Designing a minibinder against an iron-sulfur cluster assembly protein

The target is an iron-sulfur cluster assembly protein from Caulobacteraceae.

Target sequence: MVDRTAVLAALEAVIDPKSGKPLFEAGLVQGLVVAGDRAGFVIEVPAGETGLYAPVRDAAEAGLAGITGMGRVPGVLAGGGGSGRPT

Starting binder sequence: SRERDEEMLQFAFEELMEGNIRRALYDYLYYFIGDREVAEELARRLAELGLSADEAFEILAKLYVERRRGGMSPEEFRRRVERIIEELRRQ

Modelled complex:
């Protein structure tokens, strides 16, 4: 059984490139589920920033997959409710 | 509540990991829609797409975030699910 504390600790190693804070402290992880030896998470991504956060999602998946006894970890990028002004 | 919404995502994830994809979809949809017949029909249509457990989780996780951000009514949530089904059928 994978401990939720170990999951949270692994996520501290994943840094939000915009804020410089661990991903969880940045408030971007909007859902975290842990069931037996599996986990899943959701990162809320502002519209148009999927490219910036895809590597972050991959790093988080890799970090969690490195926990002893962990199986596959689906990480989801979910798109945003931000106002979409063209630049 | 936020805690209850996450508990329902957690419960559905547990069902997905047990291989019970249609049941996970139904339980999650029913929580937000509140109509058994509608939730059963939508869960059936999603399950018929042949989703893996990871694919089903992706759908539920996106709905979870969208509902929390937008404050969707049950009817808006239902329509969003129907749109997802149509998008996936075209692929």

All structures here are computed, and every effect on binding is a prediction drawn from them rather than a measurement.

Trial 1. What does lysine in place of Ala61, in the binder's fourth helix, do to the starting design?

Result: Predicted binding is far weaker. Ala61 sits against the target's Val42 and Val76, and with lysine the binder can no longer be placed reliably. A long, charged side chain probably cannot fit this close, nonpolar spot.

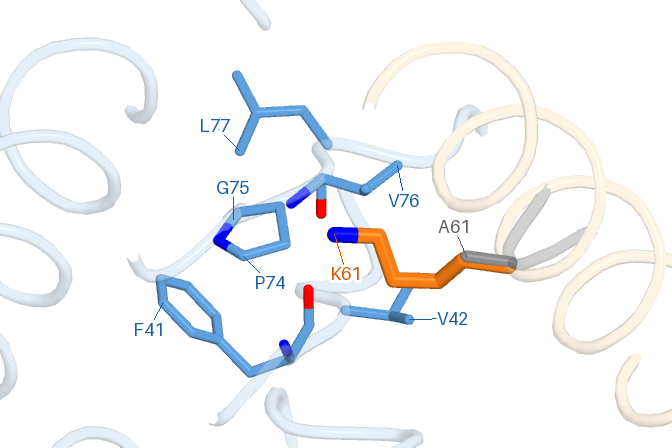
Lysine (orange) in place of Ala61 (gray), overlaid on the earlier design's pose, with target residues including Val42 and Val76 in blue. The close-ups each come from a single predicted structure, whose polar contacts are dashed; a bond that most other predictions lack is treated as absent in the text.

Trial 2. How does the binder fare with isoleucine in place of Leu9, lysine in place of Glu58 and glycine in place of Ala61?

Result: It underperforms the starting design in silico. Position 9, in the first helix, loses the target's Val33, Lys58 still meets target Val76, and Gly61 only grazes the surface. The binder shifts, and its Phe13 trades the target's Ala35 and Arg38 for Gly31 and Val42. Poorer nonpolar packing may be responsible, but no single substitution can be blamed.

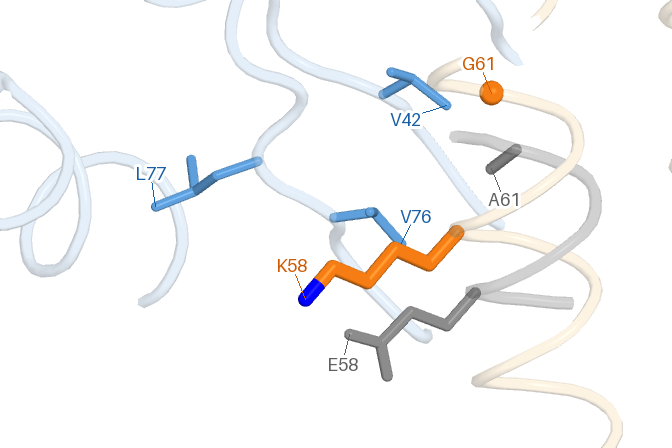
Glycine in place of Ala61 and lysine in place of Glu58, with target Val42, Val76 and Leu77.

Trial 3. What about glutamate in place of Arg22, in the binder's second helix?

Result: Predicted binding is stronger, and this becomes the best design so far. Neither residue keeps a lasting contact with the target, so the contacts do not explain why reversing the charge helps.

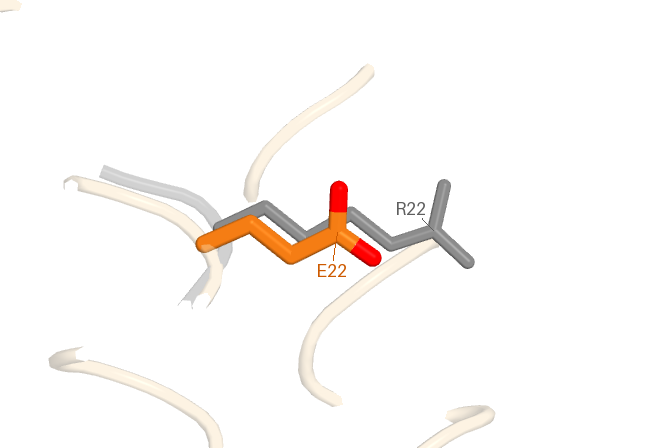
Glutamate in place of Arg22, with no target residue close enough to draw.

Trial 4. What happens with lysine in place of Arg69, in the binder's fourth helix?

Result: The variant roughly ties the best design so far in silico and is not kept. Both side chains lie against the target's Glu44 and form a salt bridge with it, suggesting that either positive group serves.

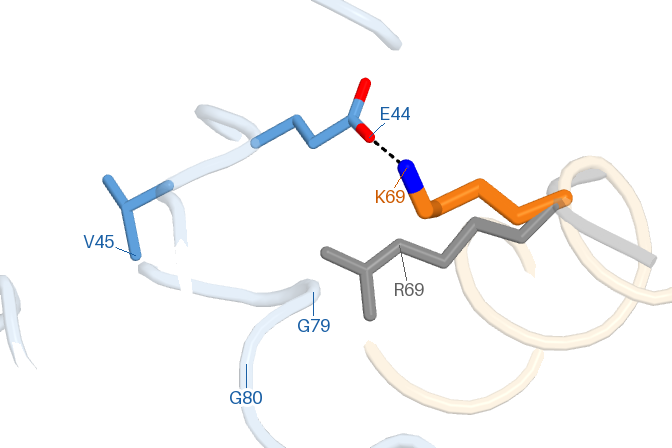
Lysine in place of Arg69, with target Glu44, Val45, Gly79 and Gly80.

Trial 5. How does glutamate in place of Asp54, also in the binder's fourth helix, compare?

Result: Predicted binding is weaker. Asp54 forms salt bridges with the target's Arg38 and Arg72 and rests against its Pro74, whereas glutamate keeps only the bridge to Arg72. The charge is unchanged, so the extra length probably puts it out of position.

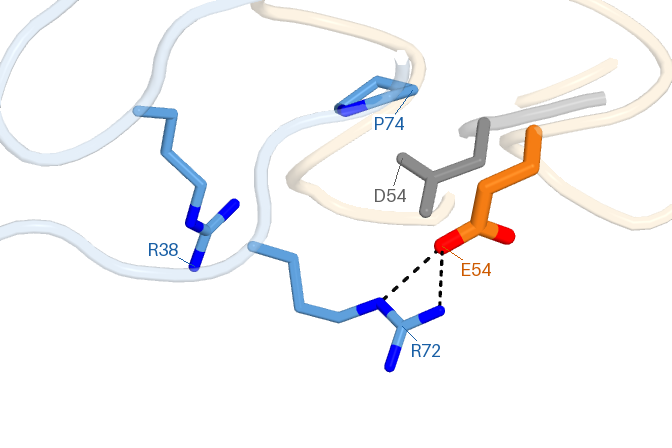
Glutamate in place of Asp54, with target Arg38, Arg72 and Pro74.

Trial 6. What follows from tyrosine in place of Phe13, in the binder's first helix?

Result: The variant underperforms in silico by a wide margin. Phe13 lies across the target's Val33, Ala35, Arg38, Ala39 and Gly40. Tyrosine keeps most of this and adds a hydrogen bond to the Ala39 backbone, but the binder's Asp54 loses target Arg38 and Pro74. Accommodating the hydroxyl may cost more than the new bond returns.

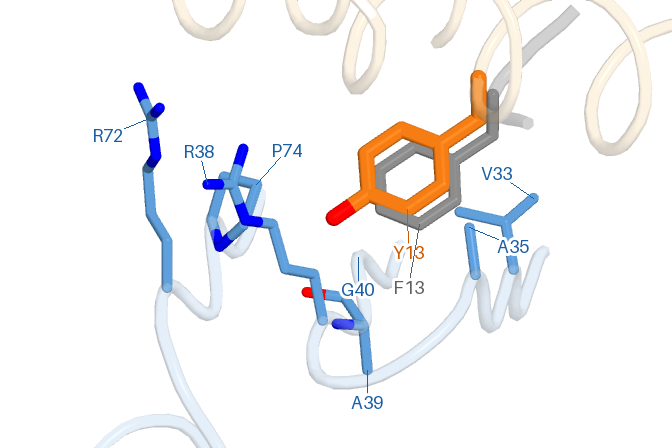
Tyrosine in place of Phe13, with target residues including Val33, Arg38, Ala39 and Pro74.

Trial 7. What if the binder has arginine in place of Asn20, histidine in place of Leu42 and methionine in place of Tyr64?

Result: This combination outperforms the best design so far in silico, and all three substitutions are carried forward. Positions 20, in a loop, and 42, in the third helix, have no lasting target contact before or after. In the fourth helix, Tyr64's hydrogen bond to the backbone of target Gln30 gives way to methionine lying against that residue. Meanwhile, binder Phe13 loses target Gly40, and binder Val65 loses target Val42. Flexible methionine may fit better, but its share of the gain is not isolated.

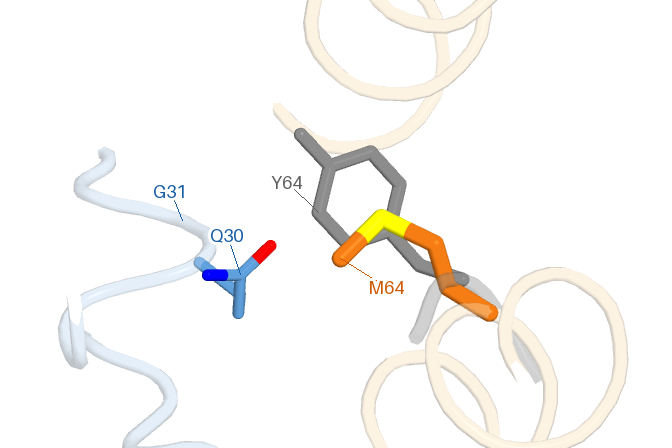
Methionine in place of Tyr64, with target Gln30 and Gly31.

Trial 8. What does alanine in place of Val38, in the binder's third helix, do?

Result: Predicted binding is about the same, and valine stays. Neither residue engages the target consistently, which fits the lack of effect.

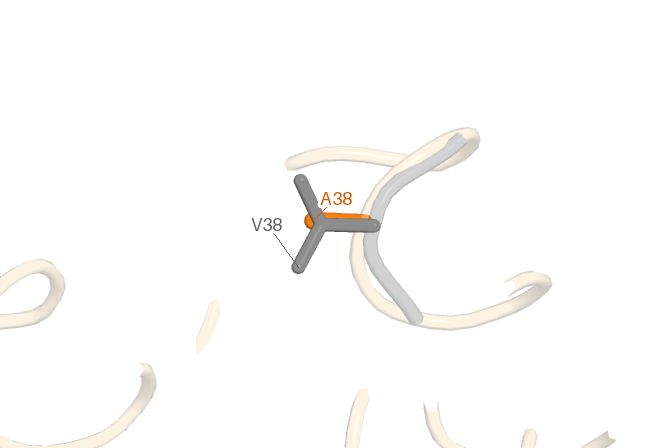
Alanine in place of Val38, with no target residue near enough to show.

Trial 9. How does the binder fare with leucine in place of Phe13?

Result: Much weaker binding is predicted. The ring reaches the target's Val33, Val34, Ala35, Arg38 and Ala39, while leucine reaches only Ala35. Binder Lys62 gains target Ala78, but binder Asp54 loses its bridge to target Arg38. Being nonpolar is apparently not enough without the ring's broad, flat shape.

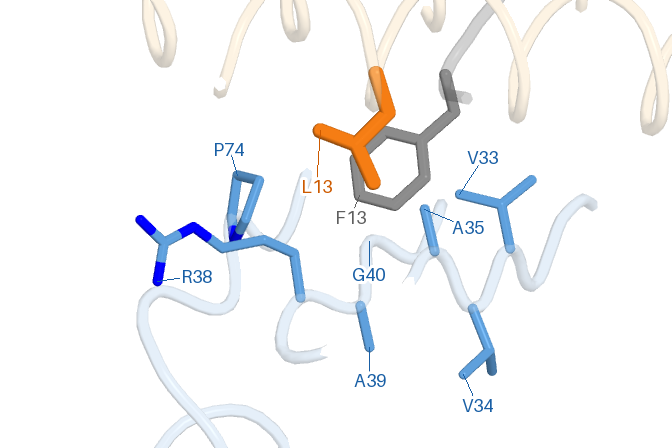
Leucine in place of Phe13, with target residues including Val33, Ala35 and Arg38.

Trial 10. What happens with methionine in place of Phe77, in the binder's fifth helix?

Result: The variant outperforms the best design so far in silico and takes its place. Neither side chain stays in touch with the target. An effect on how the binder's helices settle together is possible, but the contacts offer no explanation.

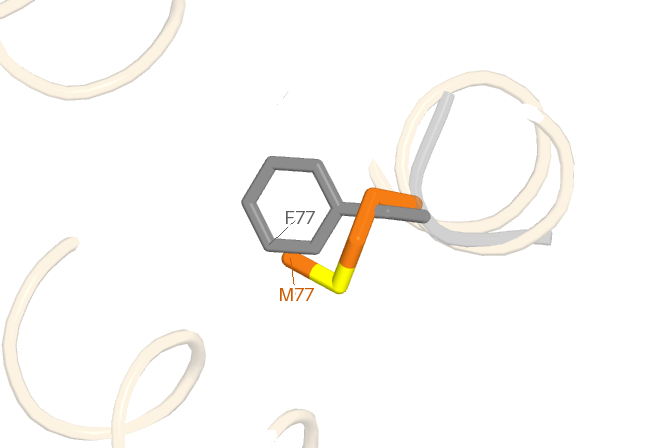
Methionine in place of Phe77, with no target residue within drawing range.

Trial 11. What about arginine in place of Gln10, in the binder's first helix?

Result: It underperforms in silico. Both residues lean on the target's Val33, but arginine loses glutamine's hydrogen bond to the backbone of target Val34. Binder Met64 also leaves target Gln30, although binder Phe13 regains target Gly40. The shorter, neutral amide seems better suited to this strand's backbone.

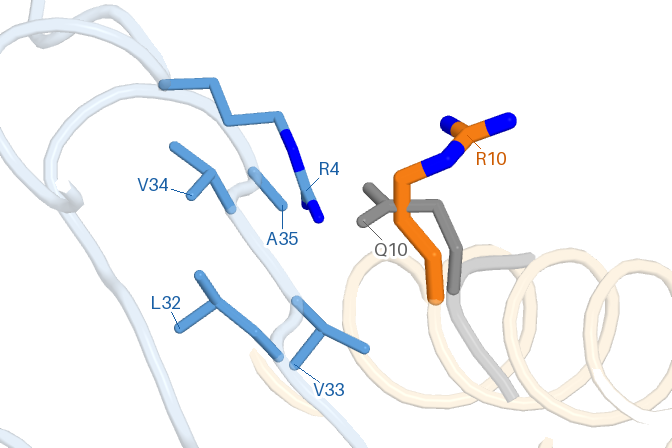
Arginine in place of Gln10, with target residues including Arg4, Val33 and Val34.

Trial 12. How does arginine in place of Lys62, in the binder's fourth helix, compare?

Result: Predicted binding is essentially unchanged, so lysine stays. Arginine keeps the contact with target Val76 and adds a hydrogen bond to the backbone of target Leu77, but it also approaches the target's Arg85. Repulsion between like charges may cancel the benefit.

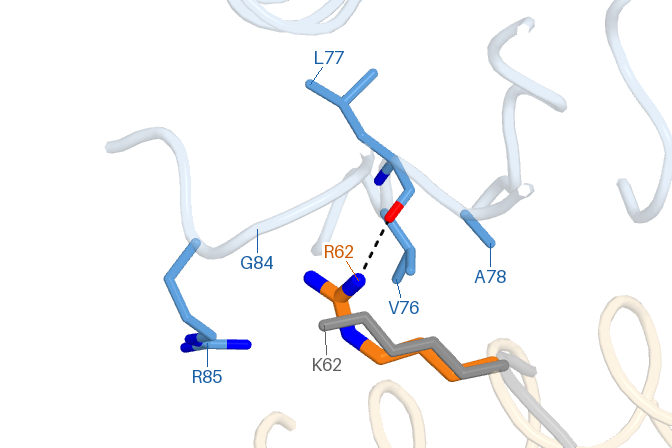
Arginine in place of Lys62, with target residues including Val76, Leu77 and Arg85.

Trial 13. What if the binder has lysine in place of Arg2, aspartate in place of Glu58 and glycine in place of Ala61?

Result: The set is about level with the best design so far in silico and is not kept. Arg2's hydrogen bond to the backbone of target Val29 gives way to a faint contact with target Gln30. Asp58 still meets target Val76, Gly61 only brushes the surface, and binder Phe13 regains target Gly40. Glycine appears tolerable in this company, so it need not explain the loss in trial 2.

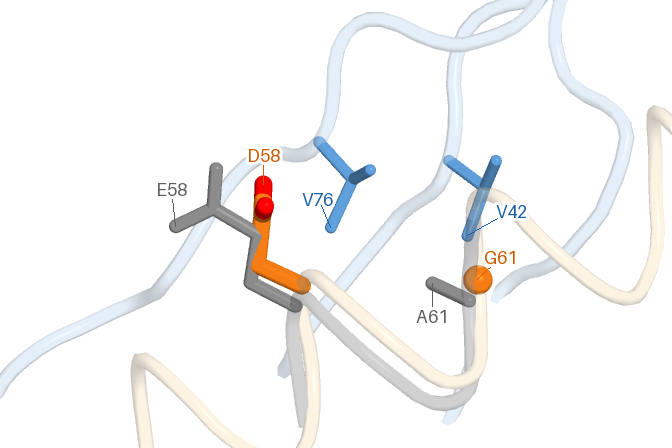
Glycine in place of Ala61 and aspartate in place of Glu58, with target Val42 and Val76.

Trial 14. How does the binder fare with isoleucine in place of Arg2, asparagine in place of Phe13 and serine in place of Lys62?

Result: Predicted binding is far weaker. No dependable arrangement on the target emerges, so the new contacts are unknown. Previously, Arg2 bonds to target Val29, Phe13 covers the patch around target Val33, and Lys62 meets target Val76. Losing the ring is a likely cause given trials 6 and 9, though the three effects cannot be separated.

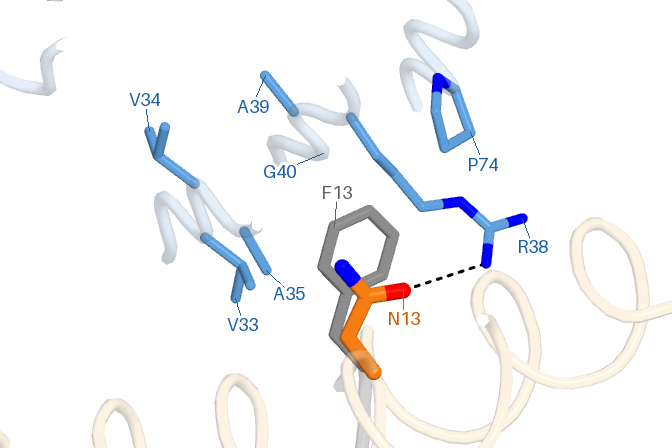
Asparagine in place of Phe13, with target residues including Val33, Ala35 and Arg38.

Trial 15. What does histidine in place of the binder's Phe13 do?

Result: The variant underperforms heavily in silico. Histidine keeps the target's Val33, Arg38 and Ala39 but misses Val34 and Ala35. The binder's Glu6, Asp54 and Phe57 lose target Gly31, Arg38 and Pro74, respectively, while its Arg68 gains a hydrogen bond to the backbone of target Gln30. A smaller, more polar ring probably fills this largely nonpolar patch poorly.

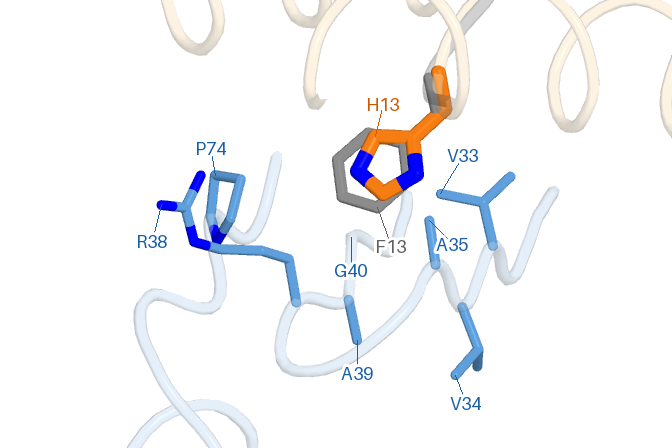
Histidine in place of Phe13, with target residues including Val33, Arg38, Ala39 and Pro74.

Trial 16. What follows from valine in place of the binder's Met64?

Result: Predicted binding is far weaker than for the best design so far. Valine does not maintain methionine's contact with target Gln30, and binder Glu6 loses target Gly31. Tyrosine and methionine both reach Gln30, so valine is probably too short, and its branching near the backbone also suits a helix less well.

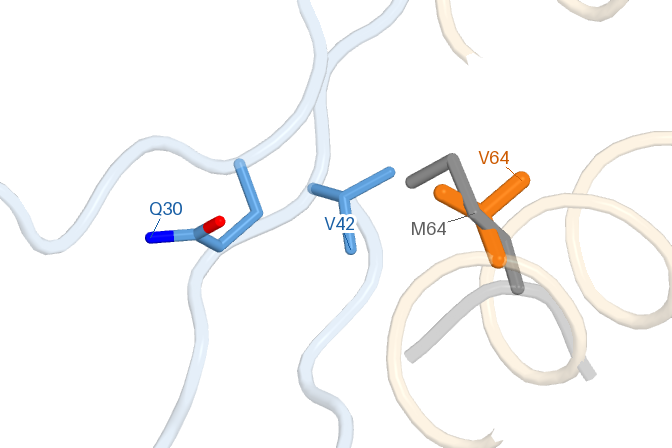
Valine in place of Met64, with target Gln30 and Val42.

The overall best design comes from trial 10, and its predicted binding is far stronger than the starting design's. It carries arginine in place of Asn20, glutamate in place of Arg22, histidine in place of Leu42, methionine in place of Tyr64 and methionine in place of Phe77.

Final binder sequence: SRERDEEMLQFAFEELMEGRIERALYDYLYYFIGDREVAEEHARRLAELGLSADEAFEILAKLMVERRRGGMSPEEMRRRVERIIEELRRQ

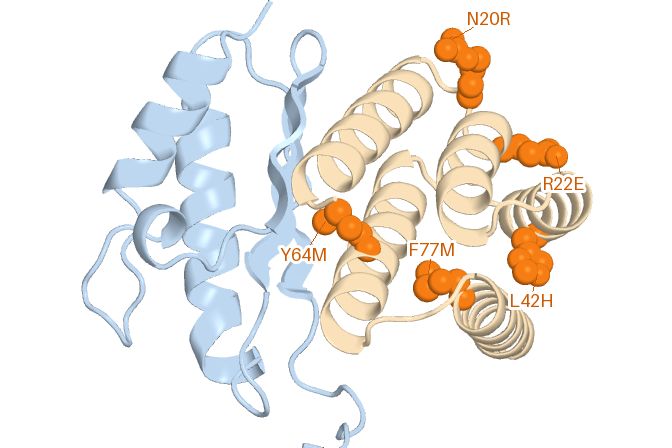
The whole final complex, with the target pale blue, the binder pale orange and the side chains that differ from the start as orange spheres.

The predictions favor a binder that lays its first and fourth helices across the target's strands. In the first helix, they favor phenylalanine at 13, over the patch around target Val33, and glutamine at 10, bonded to the backbone of target Val34. In the fourth, they favor aspartate at 54 to bridge target Arg38 and Arg72, a small residue at 61 against target Val42 and Val76, and a side chain at 64 long enough to reach target Gln30. Arginine or lysine at 69 pairs with target Glu44, and the binder's Phe57 supplies nonpolar contact, though it is never varied.

The predictions disfavor tyrosine, leucine or histidine at binder position 13 and glutamate at 54, all of which lose the salt bridge to target Arg38. They also disfavor arginine at 10, lysine at 61 and valine at 64. Away from the interface, they favor glutamate at 22 and methionine at 77, for reasons the contacts do not reveal.